# Designing a minibinder against a bacterial PemK family transcriptional regulator

Target sequence: MKRGEIRWYIFRSPDKRRPVLILTRNEVIDHLNEIIVVPVTRTIRAITTEVVLTSDDGMPVTCALNFDHVSLAQRDRIRQTLCSLPESRWPEVRRALLVACGFVDQETR

Starting binder sequence: MLSARDLIRMLEWLERNPSRPSRRALVILKVIEQIFLGSPEFEGSDPEDRRRFRALKRRLRRAFQ

In silico complex, binder last:
């Protein structure tokens, strides 16, 4: 498991699965039972706490990372990799995470 | 790219922010720990700032329990 992978996550029962982006840094990820993730949603609101993903990013359909729902995922519920987030998308991901966590006041702009 | 001073500002904002419940604050604290902490920018920060960060984090962890 590596930071930047988009993986299937079982969040309630085996029938309820959703893609999540793995955010926990690689230096600690192997030592943790709870992993920081951002879920993918099909409902796109086009707001600053969303990052839209398309087939160019490796997703099967157009969707969005919903950073307002950044959360802790249990390692044993994280399953197979769908794709990996392209390096070019990380500036958008970082900004969306900082906005969603309320750190906007500490950044210029 | 977040130094220890940057992370102190983020924790101070979290301390002053009226955001409740404590679950959200705990998730944000874990984001700082698992995503931003241990970076080259933090490791290269002033040792006093690193000490202040650790002390502040310990205080907030008690407050959010």

All structures and binding outcomes here come from computation rather than measurement.

## Helix 2 and its surroundings

Trial 1 tests L14F/S39E, and the prediction is weaker binding. Neither L14, in the binder's helix 1, nor S39, in the loop after helix 2, keeps a steady contact with the target. The variant cannot be placed reliably, so contacts do not explain the loss. The starting binder remains the parent sequence.

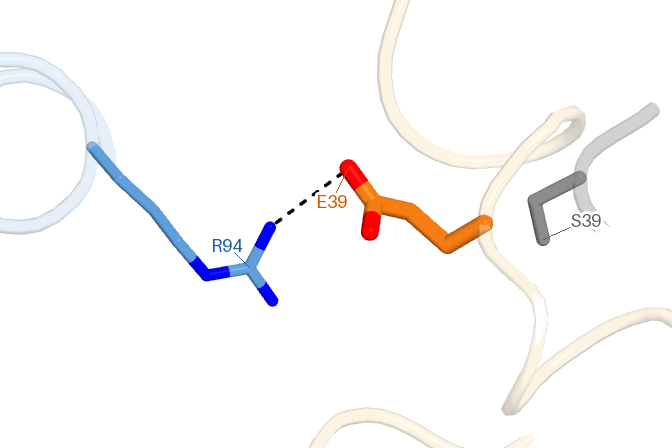
S39E is shown with target R94, with the old side chain in gray, the new one in orange and the target in blue. Throughout, dashed lines are the polar contacts of just the one model drawn; the text follows the consensus of the predictions, so the two can differ.

Versus the parent sequence, I35V/R50K in trial 2 is predicted to bind better. Binder I35 rests against target L23, I36 and L97, while the smaller valine keeps only L23 and I36. Binder position 50 has no lasting contact either way. Valine may fit this hydrophobic patch more easily, although neither change is tested alone. Both are carried forward.

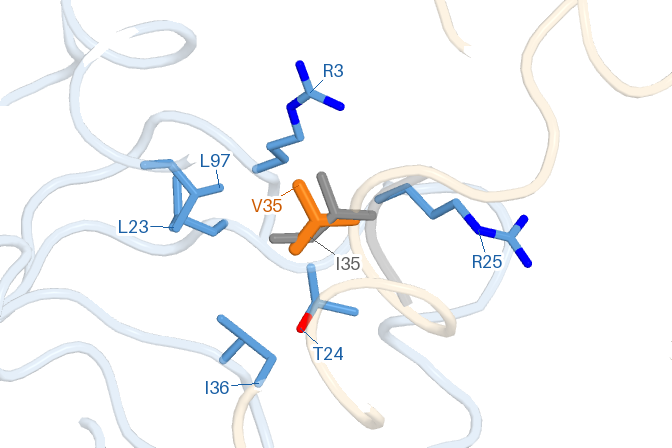
I35V is shown among target R3, L23, T24, R25, I36 and L97.

In trial 3, V31M seems to diminish the modelled affinity. Binder V31 nestles against target I36, L97 and C101, and methionine loses I36. New hydrogen bonds, from binder Q34 to the target I36 backbone and from the binder V35 backbone to target R3, do not compensate. The site probably suits a compact, branched side chain, and V31 stays.

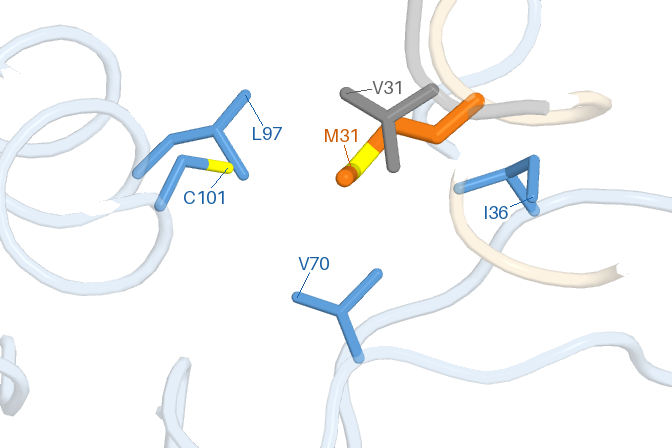
V31M is shown with target I36, V70, L97 and C101.

In trial 4, R9E/E33D/F36A strongly disfavors predicted binding. In the parent sequence, F36 lies against target L97 and L98, E33 grazes target R25, and R9 has no steady partner. The variant has no dependable pose. Removing the aromatic ring plausibly costs hydrophobic packing, but the other changes may contribute.

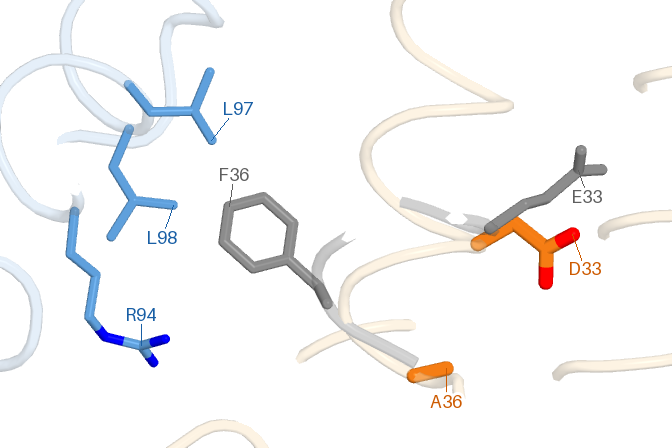
F36A and E33D are laid onto the parent's pose beside target R94, L97 and L98.

## Helices 1 and 2 along the target's C-terminal region

Trial 5 tests R9K, and the prediction is no real difference. Neither side chain holds a contact with the target, consistent with a neutral exchange of one positive residue for another. The parent sequence keeps R9.

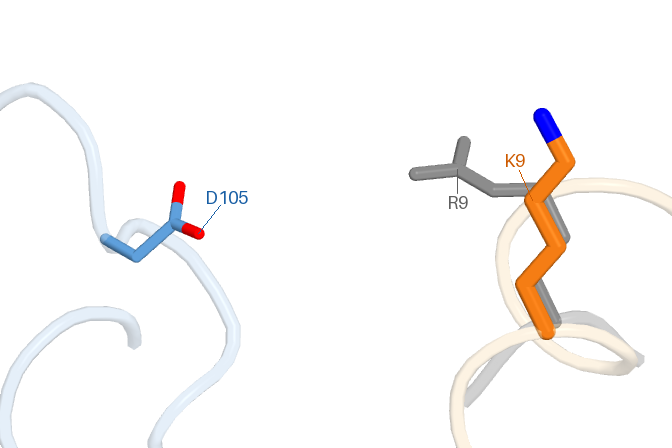
R9K is shown with target D105.

Compared with the parent sequence, M1N/R9K/R24A in trial 6 is expected to bind worse. Binder R24 donates hydrogen bonds to the backbone of target D68 and A100. Alanine cannot, and binder V27 also loses its packing against target V70. Binder position 1 only brushes target R94 in either form, and R9K alone is neutral, so R24A is the likeliest cause.

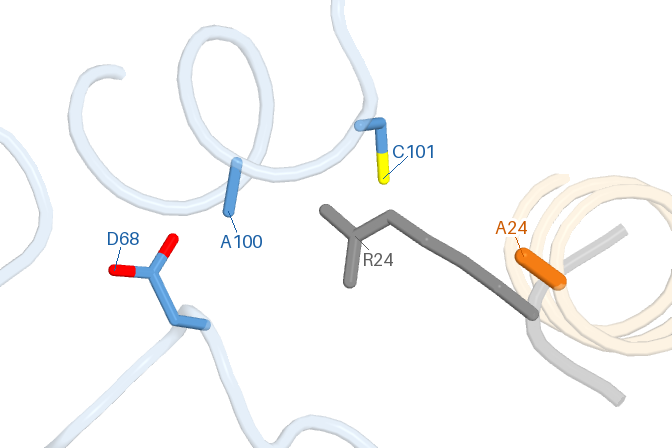
R24A is shown with target D68, A100 and C101.

In trial 7, N17M/E33L/F36L appears to cut the computed affinity sharply. Binder N17 has no steady contact and E33 only skims target R25, whereas F36 covers target L97 and L98. No reliable complex emerges for the variant. As in trial 4, binder positions 33 and 36 change together, so a need for the aromatic ring is plausible but unproven.

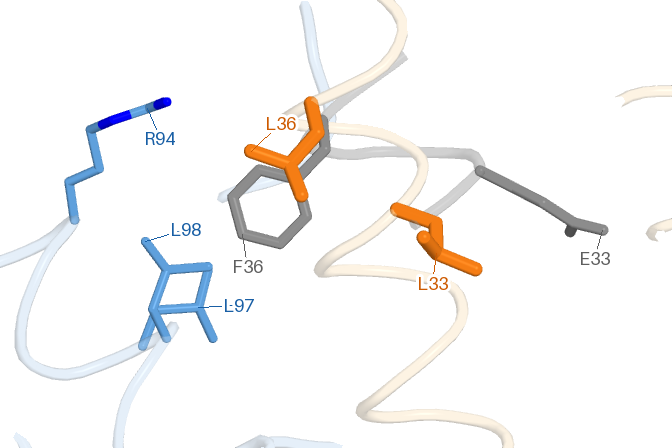
F36L and E33L are overlaid on the parent's pose with target R94, L97 and L98.

In trial 8, I32F/R61M disfavors binding in the model. Neither original residue engages the target steadily. The new F32 meets target F103, while binder M61 finds no partner. An added hydrophobic contact thus guarantees no gain, and the contacts leave this loss unexplained.

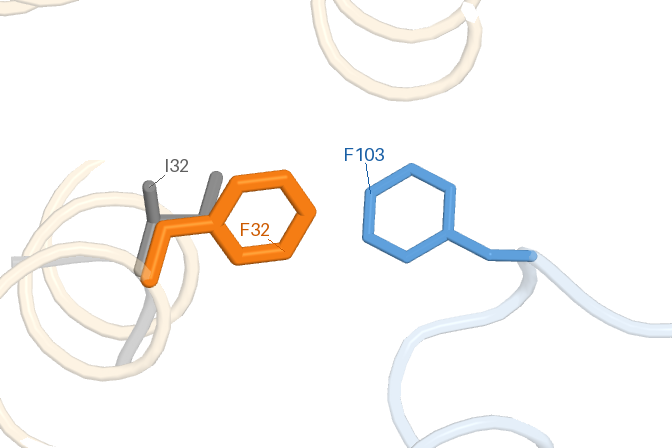
I32F is shown beside target F103.

Trial 9 tests D6K/M10W/R24L, and the prediction is far weaker binding. In the parent sequence, D6 has no steady contact, M10 leans on target F103, and R24 bonds to the target backbone. The variant's placement is uncertain. Leucine cannot supply arginine's side-chain hydrogen bonds and tryptophan may be too bulky, but these effects cannot be separated.

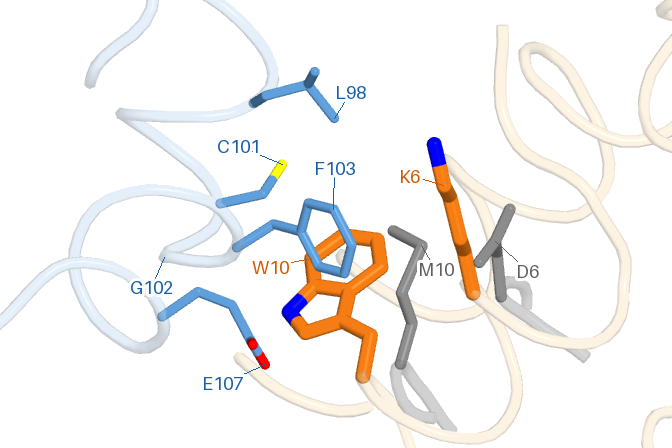
M10W and D6K are shown with target L98, C101, G102, F103 and E107.

Against the parent sequence, M10L/L37F in trial 10 is predicted to bind about equally well. Binder L10 preserves the contact with target F103, while F37 trades a backbone hydrogen bond to target R25 for packing against it. Binder M1 also settles against target R94, and the binder V35 backbone bonds to target R3. These shifts bring no net gain, and neither change is kept.

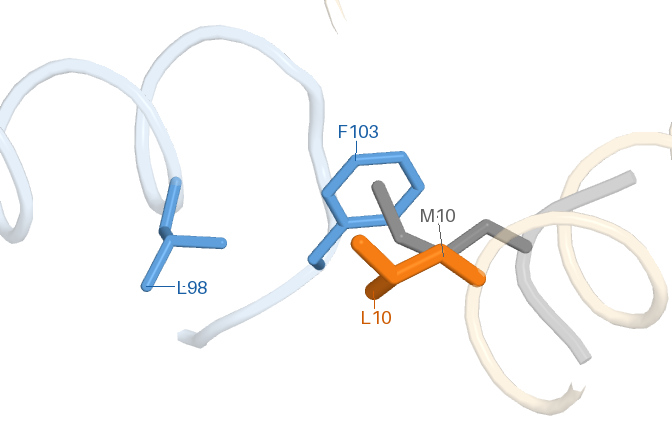
M10L is shown with target L98 and F103.

In trial 11, R24I seems to lower the predicted affinity. Isoleucine loses the hydrogen bonds to the backbone of target D68 and A100 and makes no steady contact in return. This single change isolates binder position 24, suggesting that it needs a long hydrogen-bond donor to reach the target's carbonyl oxygens.

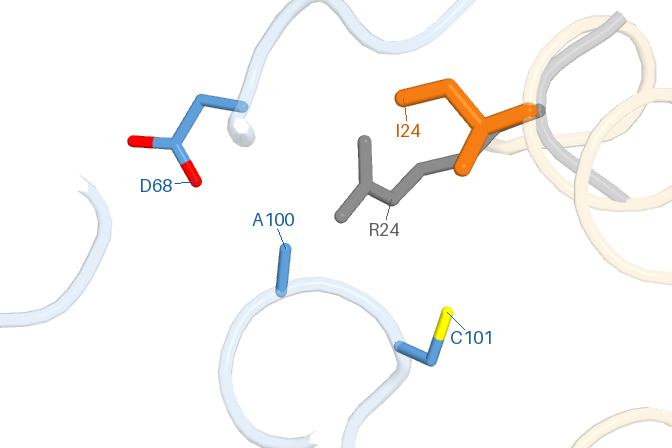
R24I is shown with target D68, A100 and C101.

## The loop after helix 2 and the binder's N-terminus

In trial 12, L37E favors binding in the model. Both residues hydrogen-bond to target R25 through their backbone, so no new contact accounts for the gain. Glutamate's negative charge may complement the nearby arginine, and a polar side chain may suit this loop better. The change joins the parent sequence.

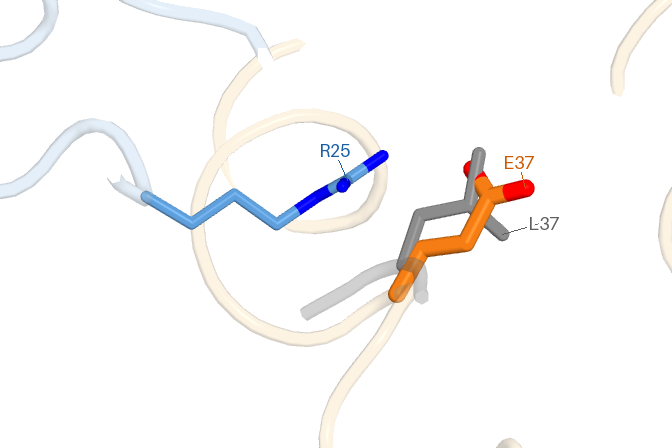
L37E is shown beside target R25.

Trial 13 tests M1W/R24I/E37Q, and the prediction is much weaker binding. Binder W1 gains packing against target W90 and R94, Q37 retains the backbone bond to target R25, and binder E33 adds another. However, I24 loses the bonds that R24 makes in this parent to the backbone of target V70 and A100, and binder I28 leaves target F103. R24I is already unfavorable alone, and removing the charge at position 37 may deepen the loss.

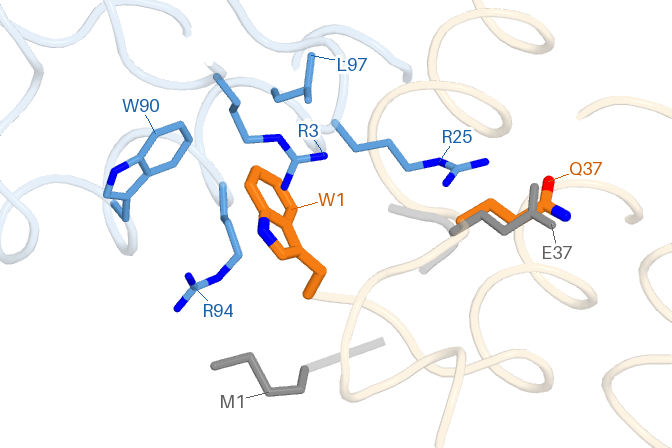
M1W and E37Q are shown with target R3, R25, W90, R94 and L97.

Versus the parent sequence, M1R/M10W/E37D in trial 14 is expected to bind far worse. Binder position 1 loses its faint touch on target R94, W10 reaches target L98 as well as F103, and D37 keeps the backbone bond to target R25. The contacts hardly explain so large a drop. Crowding by tryptophan, also present in trial 9, is one possibility, and repulsion between binder R1 and target R94 is another.

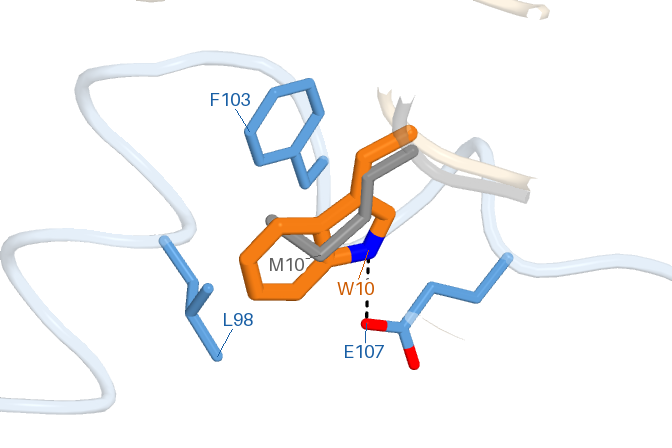
M10W is shown with target L98, F103 and E107.

## The edges of the interface

In trial 15, W13E/N17R/K30R seems to enhance the computed affinity. Binder E13 still contacts target F103, and R30 still lies against target L72. Where N17 has no steady partner, R17 hydrogen-bonds to the backbone of target C101 and G102 and rests on G102. Binder V27 also gains target S71. Arginine reaching carbonyls at the end of a target helix is an appealing explanation, though it is not isolated. All three changes are carried forward.

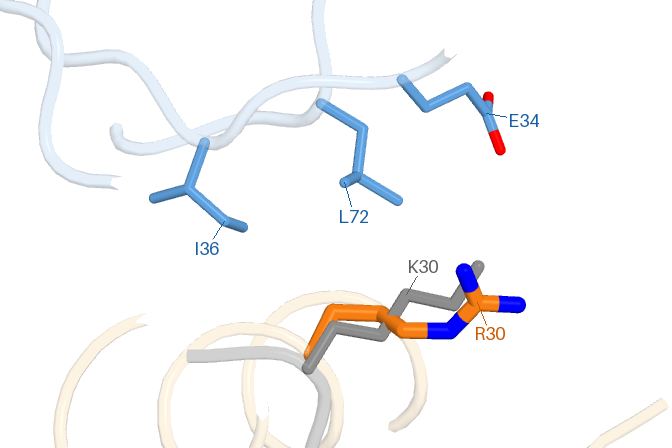
K30R is shown with target E34, I36 and L72.

In trial 16, S39E has a roughly neutral influence on predicted binding. Serine has no steady contact, whereas glutamate forms salt bridges with target R3 and R94, and the binder E33 backbone gains a bond to target R25. The cost of stripping water from these charges may cancel their attraction. The result hints that L14F causes the loss in trial 1, although the parent differs. S39E is not kept.

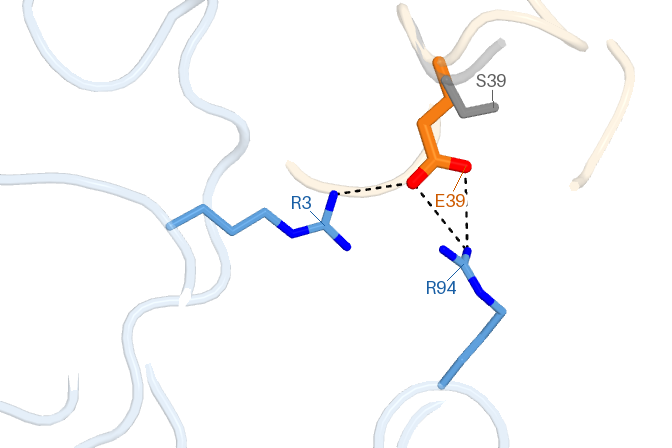
S39E is shown with target R3 and R94.

## The whole interface

The best design comes from trial 15 and carries W13E/N17R/K30R/I35V/L37E/R50K. It is predicted to bind far better than the starting binder, with a confidently modelled interface.

Final binder sequence: MLSARDLIRMLEELERRPSRPSRRALVILRVIEQVFEGSPEFEGSDPEDKRRFRALKRRLRRAFQ

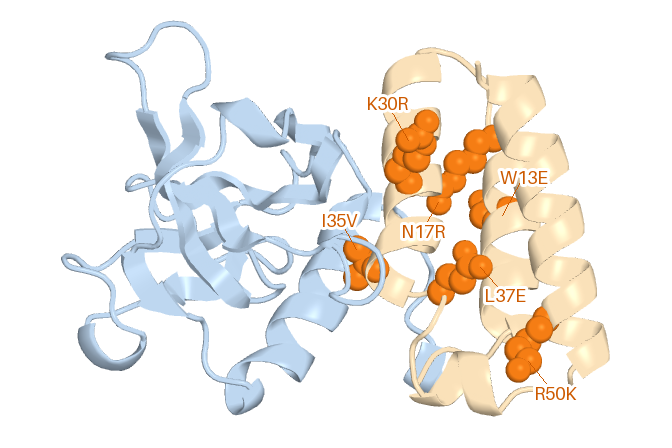
The final complex shows the target in pale blue and the binder in pale orange, with side chains that differ from the start as orange spheres.

The predictions favor a hydrophobic face on binder helix 2, where I28, V31, I32, V35 and F36 cover target L23, I36, L97, L98, C101 and F103. Compact, branched residues suit position 31 and probably 35, and phenylalanine is the safest choice at 36. Binder Q34 hydrogen-bonds to target T24 and R25, while binder V27 and R30 lie along target V70 to L72. On helix 1, methionine or leucine at position 10 serves against target F103.

Around this core, the predictions favor arginine at binder position 24, and probably 17, to reach the target backbone, along with glutamate at 37 near target R25. They argue against a nonpolar residue at 24 and methionine at 31. Less certainly, because these changes come only in combinations, they also disfavor tryptophan at 10, phenylalanine at 32 and a smaller side chain at 36.